Student: The target is a phage head closure protein: MSRLVREGELRARALLETPVDSVDDAGSLVRVWRPVASVWAKIAPRRGAEVFVAGEQESVLTSEVVVRWRSDVASPMRFRVGARALLIRAAFDPDGQRRFLVCICEEFAA

The starting antibody Fv, with heavy (HC) and light (LC) chains each numbered sequentially, is: VH: QVQLQQSGDDLVKPGASVKLSCKASGYTFTKYDMDWIKQRPGQGLEWIGRIYPKIDDIYYNEIFKGKATLTVDISSSTAYIQLSSLSSEDSAVYFCAREHSEHFAMDYWGQGTSVTVSS VL: DIQMTQSPASLSASVGETVTITCRTSGDVFRFLAWYQQKQGKSPQLLVYNADKLADGVPSRFSGSGSVTQYTLKISSLQPEDFGNYYCQHYQYDPYTFGGGTKVEIK

Folding the sequences together gives this model.
Amino acid sequence: MSRLVREGELRARALLETPVDSVDDAGSLVRVWRPVASVWAKIAPRRGAEVFVAGEQESVLTSEVVVRWRSDVASPMRFRVGARALLIRAAFDPDGQRRFLVCICEEFAA
Amino acid sequence: QVQLQQSGDDLVKPGASVKLSCKASGYTFTKYDMDWIKQRPGQGLEWIGRIYPKIDDIYYNEIFKGKATLTVDISSSTAYIQLSSLSSEDSAVYFCAREHSEHFAMDYWGQGTSVTVSS
Amino acid sequence: DIQMTQSPASLSASVGETVTITCRTSGDVFRFLAWYQQKQGKSPQLLVYNADKLADGVPSRFSGSGSVTQYTLKISSLQPEDFGNYYCQHYQYDPYTFGGGTKVEIK
Repeated sequence: MSRLVREGELRARALLETPVDSVDDAGSLVRVWRPVASVWAKIAPRRGAEVFVAGEQESVLTSEVVVRWRSDVASPMRFRVGARALLIRAAFDPDGQRRFLVCICEEFAA
Repeated sequence: QVQLQQSGDDLVKPGASVKLSCKASGYTFTKYDMDWIKQRPGQGLEWIGRIYPKIDDIYYNEIFKGKATLTVDISSSTAYIQLSSLSSEDSAVYFCAREHSEHFAMDYWGQGTSVTVSS
Repeated sequence: DIQMTQSPASLSASVGETVTITCRTSGDVFRFLAWYQQKQGKSPQLLVYNADKLADGVPSRFSGSGSVTQYTLKISSLQPEDFGNYYCQHYQYDPYTFGGGTKVEIK
């Protein structure tokens, strides 16, 4: 795997959160986020894409978030990094050595 | 019982190097970051850097790059800081401190090692 | 780097009084903020983490609060053993930085 994480690149604390879904009194789905852990995170630069849905433009940003390896990171968990919420779509161990996880995340542009 | 035992105080000459140790006991050494903190009288606390022993993952405060080198020896559960090219500004107490594995505030501190750089 | 401005630099109070120490940050630290107590000649000890969570074994007369750029440590019913220095510290980004400290003297 030629894309290895370099030491000294993890510069922000992130909260790893898992969704807890319920139904409110009106029968609507309600999602709240339960904290799982605080982790150091490297956030690679955002990569944008524009999607038109029913004539409206919606921007989706894809970011790589690298954290130390752990077994419990999966979609649809998210990272909160400062003001950003980064929804995890995939997580993989880039060199198979259980040192790091590379997380492919999405966020919606403001 | 978590304990961080630091090496004894040192008196050193300008231009020399010193290596300080911090021996951890009472917990799994490889599961927690270890931080190093400098305290000069009247200057408060300065963060030097941290090391994650399991994978030797090291982060420095930029002002200490080239001054401080962090290492660990996993087999002895010991963290080290080496300070190079010592000057009077390096005279301080140096602490090691463990980060809590879930919230990352520094929950256990060593007793400190005083380094005095003399003429 | 986040600058941490701690006030007051010192205070004197009587046993039983309530004191408040303030820490202002130059940028949002998203409640990744800790408070430490350091007695003369000793190492710091953690009091509060994540702005408002008490560390294990810390008496309930200590409390933390705040968000964004302003954080507060409150000591209710000050006791003789609370004399010492208090430091705030953020751990949101590298580098971690500490406040300049507050010396609490008991009369």

Tutor: Every structure and binding effect here comes from computation, not measurement.

Student: Consider HC D33E. Does it raise, lower, or preserve predicted binding?

Tutor: It lowers it. HC D33, in CDR-H1, forms a salt bridge with target R68, and the variant cannot be placed reliably. Glutamate keeps the charge but adds a methylene, so reach probably matters.

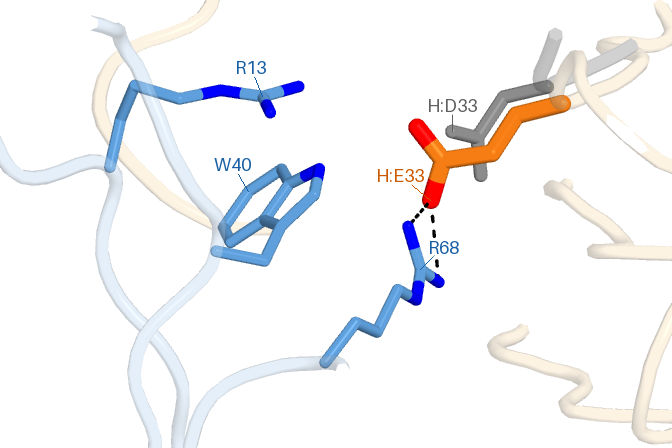
HC D33E, with the old side chain gray, the new one orange, and target R13, W40 and R68 blue. These views use one predicted model apiece and draw its polar contacts as dashes; the text goes by what most predictions agree on, which may be fewer bonds.

Student: Claim: HC I55Y and the running best bind about equally. True or false?

Tutor: False; the variant is predicted to bind far worse. HC I55, in CDR-H2, rests against target R99 and F100. With tyrosine, no dependable binding mode emerges, perhaps because the ring is too bulky.

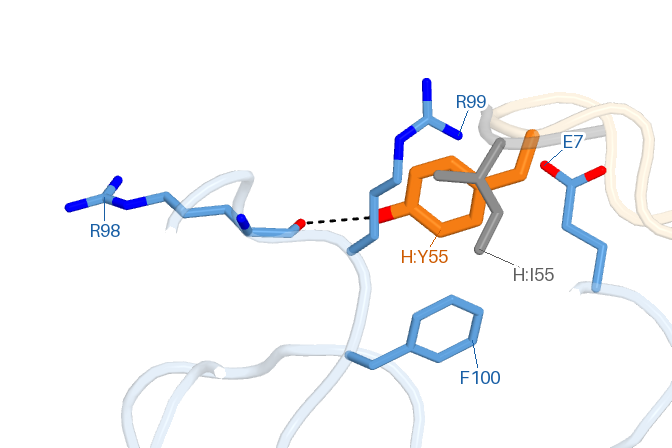
HC I55Y beside target R98, R99 and F100.

Student: Is it true, as my colleague thinks, that HC D57G binds more poorly than the running best?

Tutor: Yes, far more poorly in the prediction. HC D57 gives target R68 another salt bridge, from CDR-H2. Glycine removes the carboxylate and may loosen the loop, and the complex becomes uncertain.

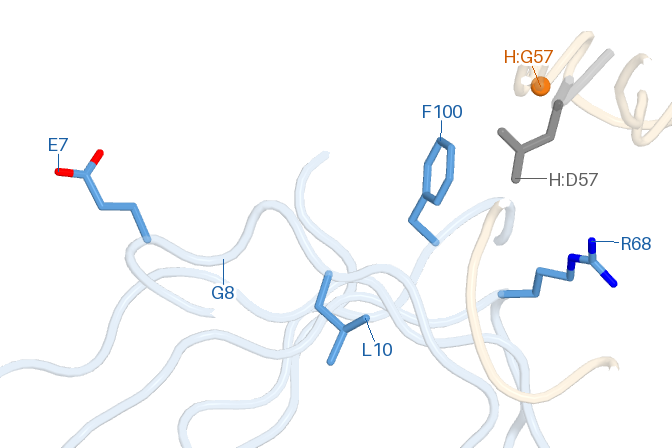
HC D57G with target L10, R68 and F100.

Student: Does HC D33S raise, lower, or preserve binding?

Tutor: It lowers predicted binding sharply. Serine is too short and uncharged to replace the salt bridge to target R68, and the binder finds no settled position. Together with the glutamate result, this suggests that both charge and length count.

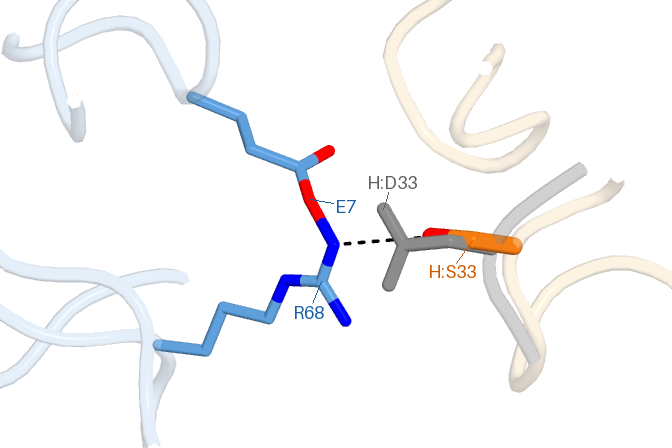
HC D33S with target E7 and R68.

Student: True or false: HC D33N/E99Q binds about as well as the running best.

Tutor: False; computed binding is far worse. HC D33 pairs with target R68, and HC E99, in CDR-H3, with target R13. The amides keep roughly the shape without the charge, and yield no trustworthy structure. Neither change can be blamed alone.

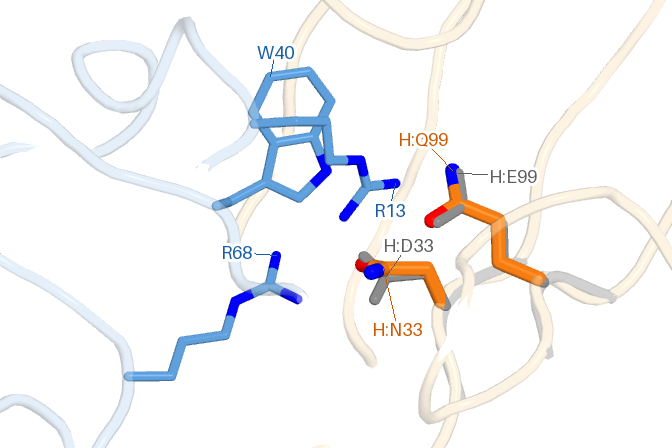
HC D33N/E99Q laid onto the earlier pose, with target R13, W40 and R68.

Student: My colleague expects LC Y96K to weaken binding. Do you agree?

Tutor: No, predicted binding is comparable, so the starting design remains the running best. LC Y96, in CDR-L3, hydrogen-bonds to target R13 and lies against target W40; lysine keeps only the latter contact. HC E99 trades its R13 salt bridge for a hydrogen bond to W40, which HC F104 now also meets. These gains may offset the losses.

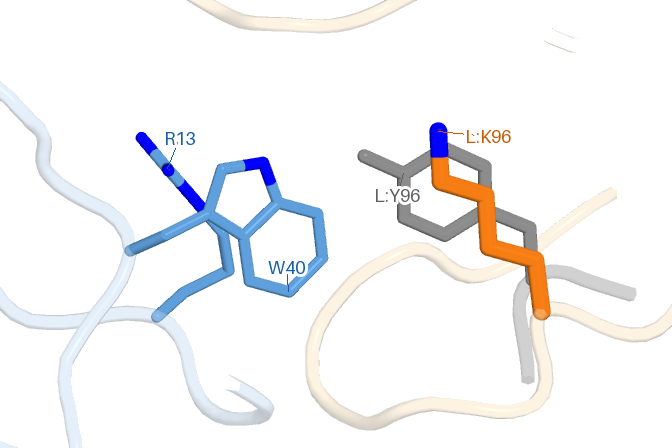
LC Y96K beside target R13 and W40.

Student: Consider HC E99F. Is binding raised, lowered, or preserved?

Tutor: Greatly lowered, by prediction. The acid that pairs with target R13 becomes a large nonpolar ring, and the docking is no longer reliable. Lost polarity or added bulk could be responsible.

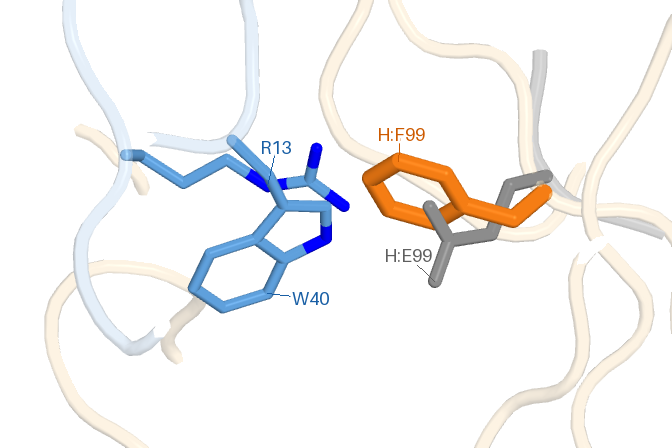
HC E99F superimposed on the earlier pose, with target R13 and W40.

Student: Claim: LC F32Y leaves binding about the same. True or false?

Tutor: False; it is predicted to bind better and becomes the running best. In CDR-L1, phenylalanine contacts target R13 and L15, whereas tyrosine keeps only R13. LC Y93 picks up target L10, while HC Y59 leaves target G8 and L10. A hydroxyl may suit the polar surroundings of an arginine, but no new hydrogen bond explains the gain.

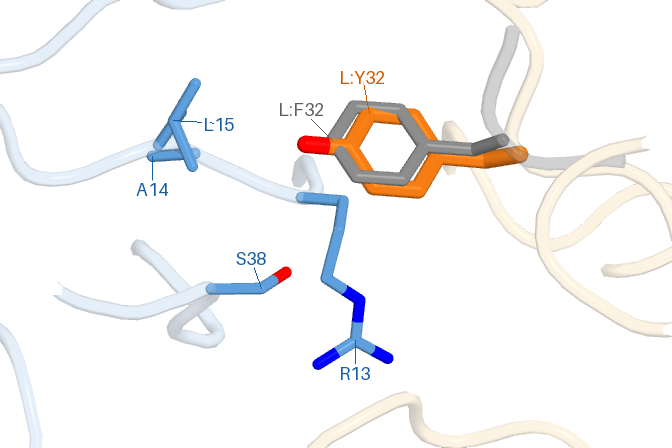
LC F32Y among target R13, A14, L15 and S38.

Student: Does HC H103T/F104G bind more poorly, as my colleague suspects?

Tutor: No, modelled binding is stronger, and both changes carry forward. In CDR-H3, HC H103 has no stable target contact, while HC F104 lies against target R13, S38 and V39. Their replacements merely graze R13, and LC Y96 loses its hydrogen bond to that arginine. Smaller residues might ease crowding, but the contacts do not explain the improvement, and neither change is tested alone.

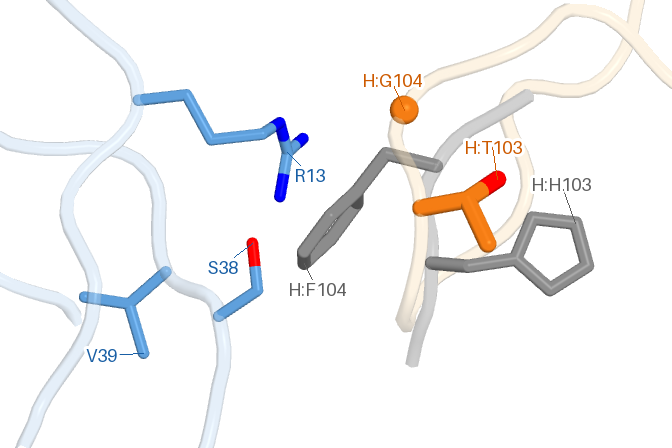
HC H103T/F104G near target R13, S38 and V39.

Student: Take LC Q92E. Does binding rise, fall, or hold?

Tutor: Predicted binding falls steeply. LC Q92, in CDR-L3, makes a backbone-to-backbone hydrogen bond with target R13, and the variant has no convincing placement. An acid near arginine sounds attractive, but it may disturb the loop that presents this backbone.

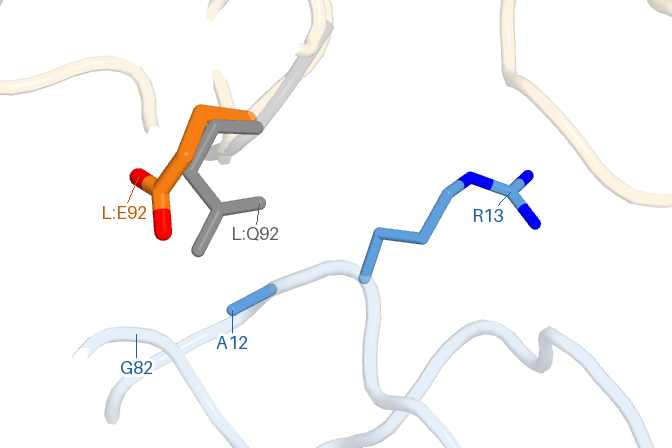
LC Q92E laid onto the earlier pose, with target A12, R13 and G82.

Student: True or false: LC Q92G and the running best bind about equally.

Tutor: False; the variant is expected to bind worse. The hydrogen bond to target R13 disappears, leaving only glancing contact with target R13 and W40. Glycine has the necessary backbone atoms, so glutamine's side chain probably helps hold them in position.

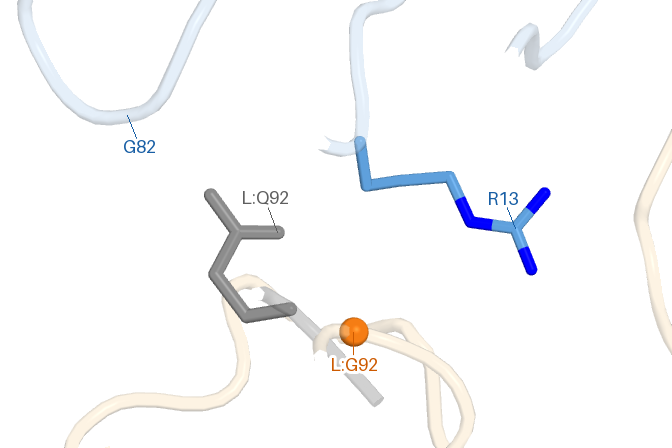
LC Q92G with target R13 and G82.

Student: My colleague thinks HC D56W weakens binding. What is your opinion?

Tutor: Computed binding is comparable, and the change is not kept. Neither residue makes lasting contact with the target from this CDR-H2 position, which may explain its tolerance between two sensitive neighbours.

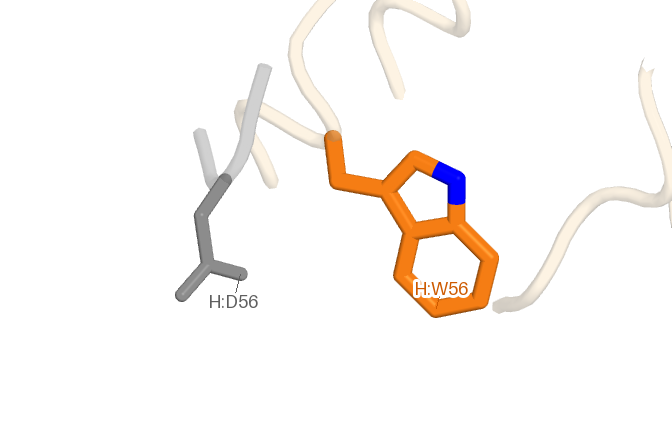
HC D56W, with no target residue close enough to draw.

Student: Consider HC Y52Q. Does it raise, lower, or preserve binding?

Tutor: It lowers predicted binding greatly. HC Y52, in CDR-H2, leans on target R68, and with glutamine the arrangement is uncertain. A flexible amide probably cannot replace the flat surface that a ring offers arginine.

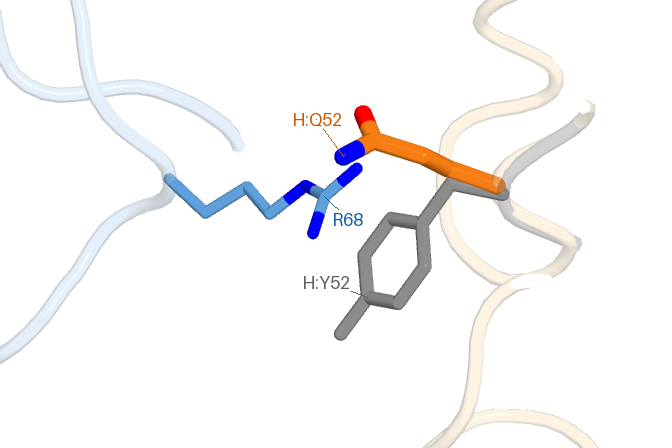
HC Y52Q overlaid on the earlier pose, with target R68.

Student: Claim: LC Y91F binds about as well as the running best. True or false?

Tutor: True in the prediction, and tyrosine stays. Either ring at this CDR-L3 position only brushes target R13 and W40, so the hydroxyl seems to contribute little.

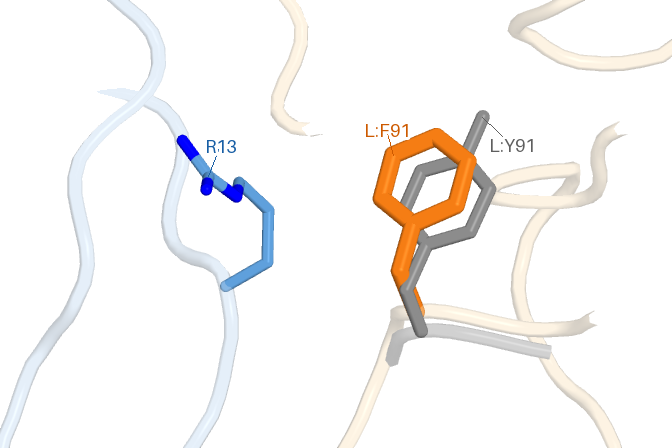
LC Y91F near target R13.

Student: Is my colleague right that HC E102F binds more poorly?

Tutor: Yes, modelled binding is far weaker. In the running best, HC E102 of CDR-H3 just skims target R13 and S38. Phenylalanine settles against target A37, and LC Y96 regains its hydrogen bond to target R13. Those gains do not explain the drop; possibly the negative charge matters near this arginine-rich surface.

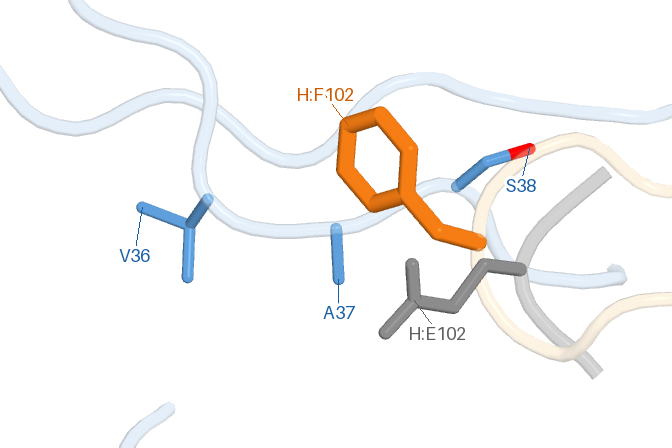
HC E102F alongside target V36, A37 and S38.

Student: With LC Y96T, is binding raised, lowered, or preserved?

Tutor: Predicted binding is raised, making this the running best. Tyrosine contacts target W40, whereas threonine has no persistent target contact. HC E99 loses its salt bridge to target R13, but HC R50 no longer sits close to target R68. Relief of that repulsion between positive charges may help, and it is not seen with the longer lysine.

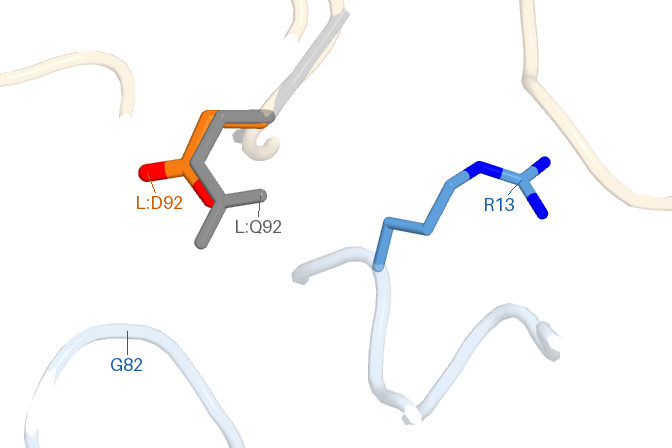
LC Q92D laid onto the earlier pose, with target R13 and G82.

Student: Before we move on, where does LC Q92D fit?

Tutor: That step comes just before LC Y96T, on the running best that still has LC Y96, and it is predicted to bind far worse. Glutamine's backbone bond to target R13 gives way to an unresolved complex. Shortening the acid offers no rescue, and both acids fare worse than glycine, which suggests that negative charge is unwelcome here. LC Y96T therefore builds on a design that retains LC Q92.

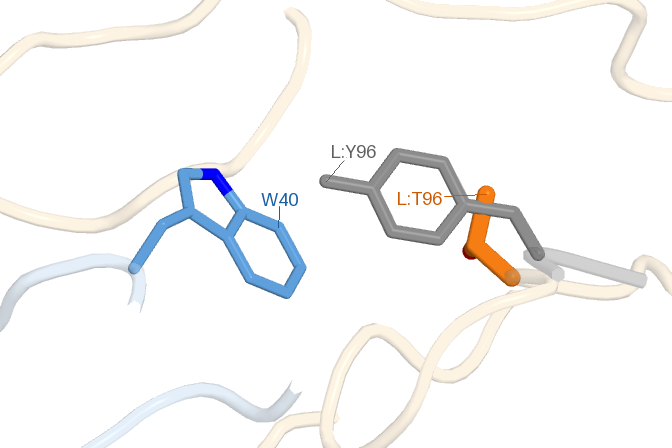
LC Y96T near target W40.

Student: With LC Y96T in place, my colleague expects LC Q92E to bind more poorly. Is that so?

Tutor: Yes, predicted binding is again far worse. The running best retains the backbone bond to target R13, while the variant cannot be positioned with confidence. The smaller residue nearby apparently does not make the acid acceptable.

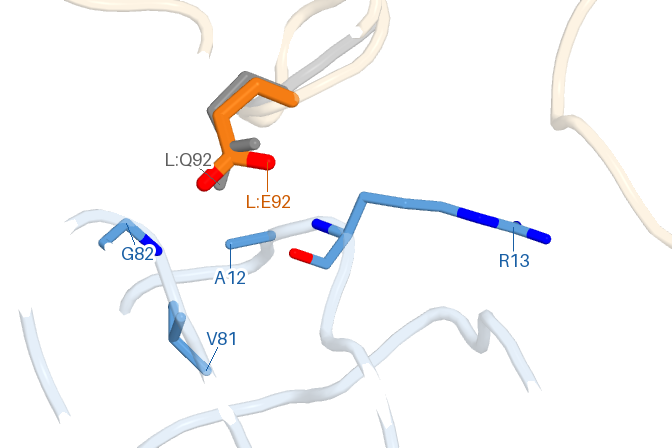
LC Q92E superimposed on the earlier pose, with target A12, R13, V81 and G82.

Student: Which design is best overall?

Tutor: The one with HC H103T/F104G and LC F32Y/Y96T. It is predicted to bind far better than the start, with a confidently modelled interface. Its sequence is: VH: QVQLQQSGDDLVKPGASVKLSCKASGYTFTKYDMDWIKQRPGQGLEWIGRIYPKIDDIYYNEIFKGKATLTVDISSSTAYIQLSSLSSEDSAVYFCAREHSETGAMDYWGQGTSVTVSS VL: DIQMTQSPASLSASVGETVTITCRTSGDVFRYLAWYQQKQGKSPQLLVYNADKLADGVPSRFSGSGSVTQYTLKISSLQPEDFGNYYCQHYQYDPTTFGGGTKVEIK

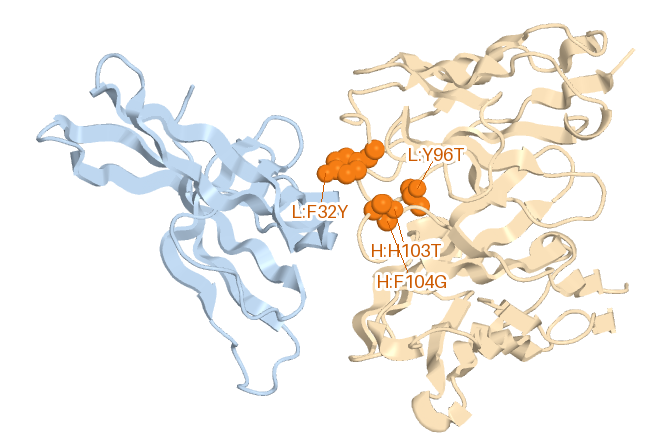
The final complex, with the target pale blue, the binder pale orange, and side chains that differ from the start as orange spheres.

Student: What does this target want from a binder?

Tutor: The predictions favor short acids and an aromatic ring around target R68: HC D33 and D57 for salt bridges, and HC Y52 for packing. In the final design HC D57 also pairs with target R11, and the compact, hydrophobic HC I55 meets target R99 and F100. Glutamate is favored at HC 102 and at HC 99, where it ends up hydrogen-bonded to target W40 and its original salt bridge appears dispensable.

LC Q92 and D94 bond to the backbone of target R13 and R11 respectively, with LC D94 adding a salt bridge to R11. LC Y32 lies against target R13, LC Y93 against target L10 and A12, and LC F30 against target G82 and A83, though no step tests LC 30, 93 or 94. Smaller residues are favored at LC 96 and, as a pair, at HC 103 and 104.

The predictions argue against acids or glycine at LC 92, aromatic rings at HC 55, 99 or 102, and disturbing the residues around target R68. Extra contacts alone are a poor guide, since some favored changes give contacts up.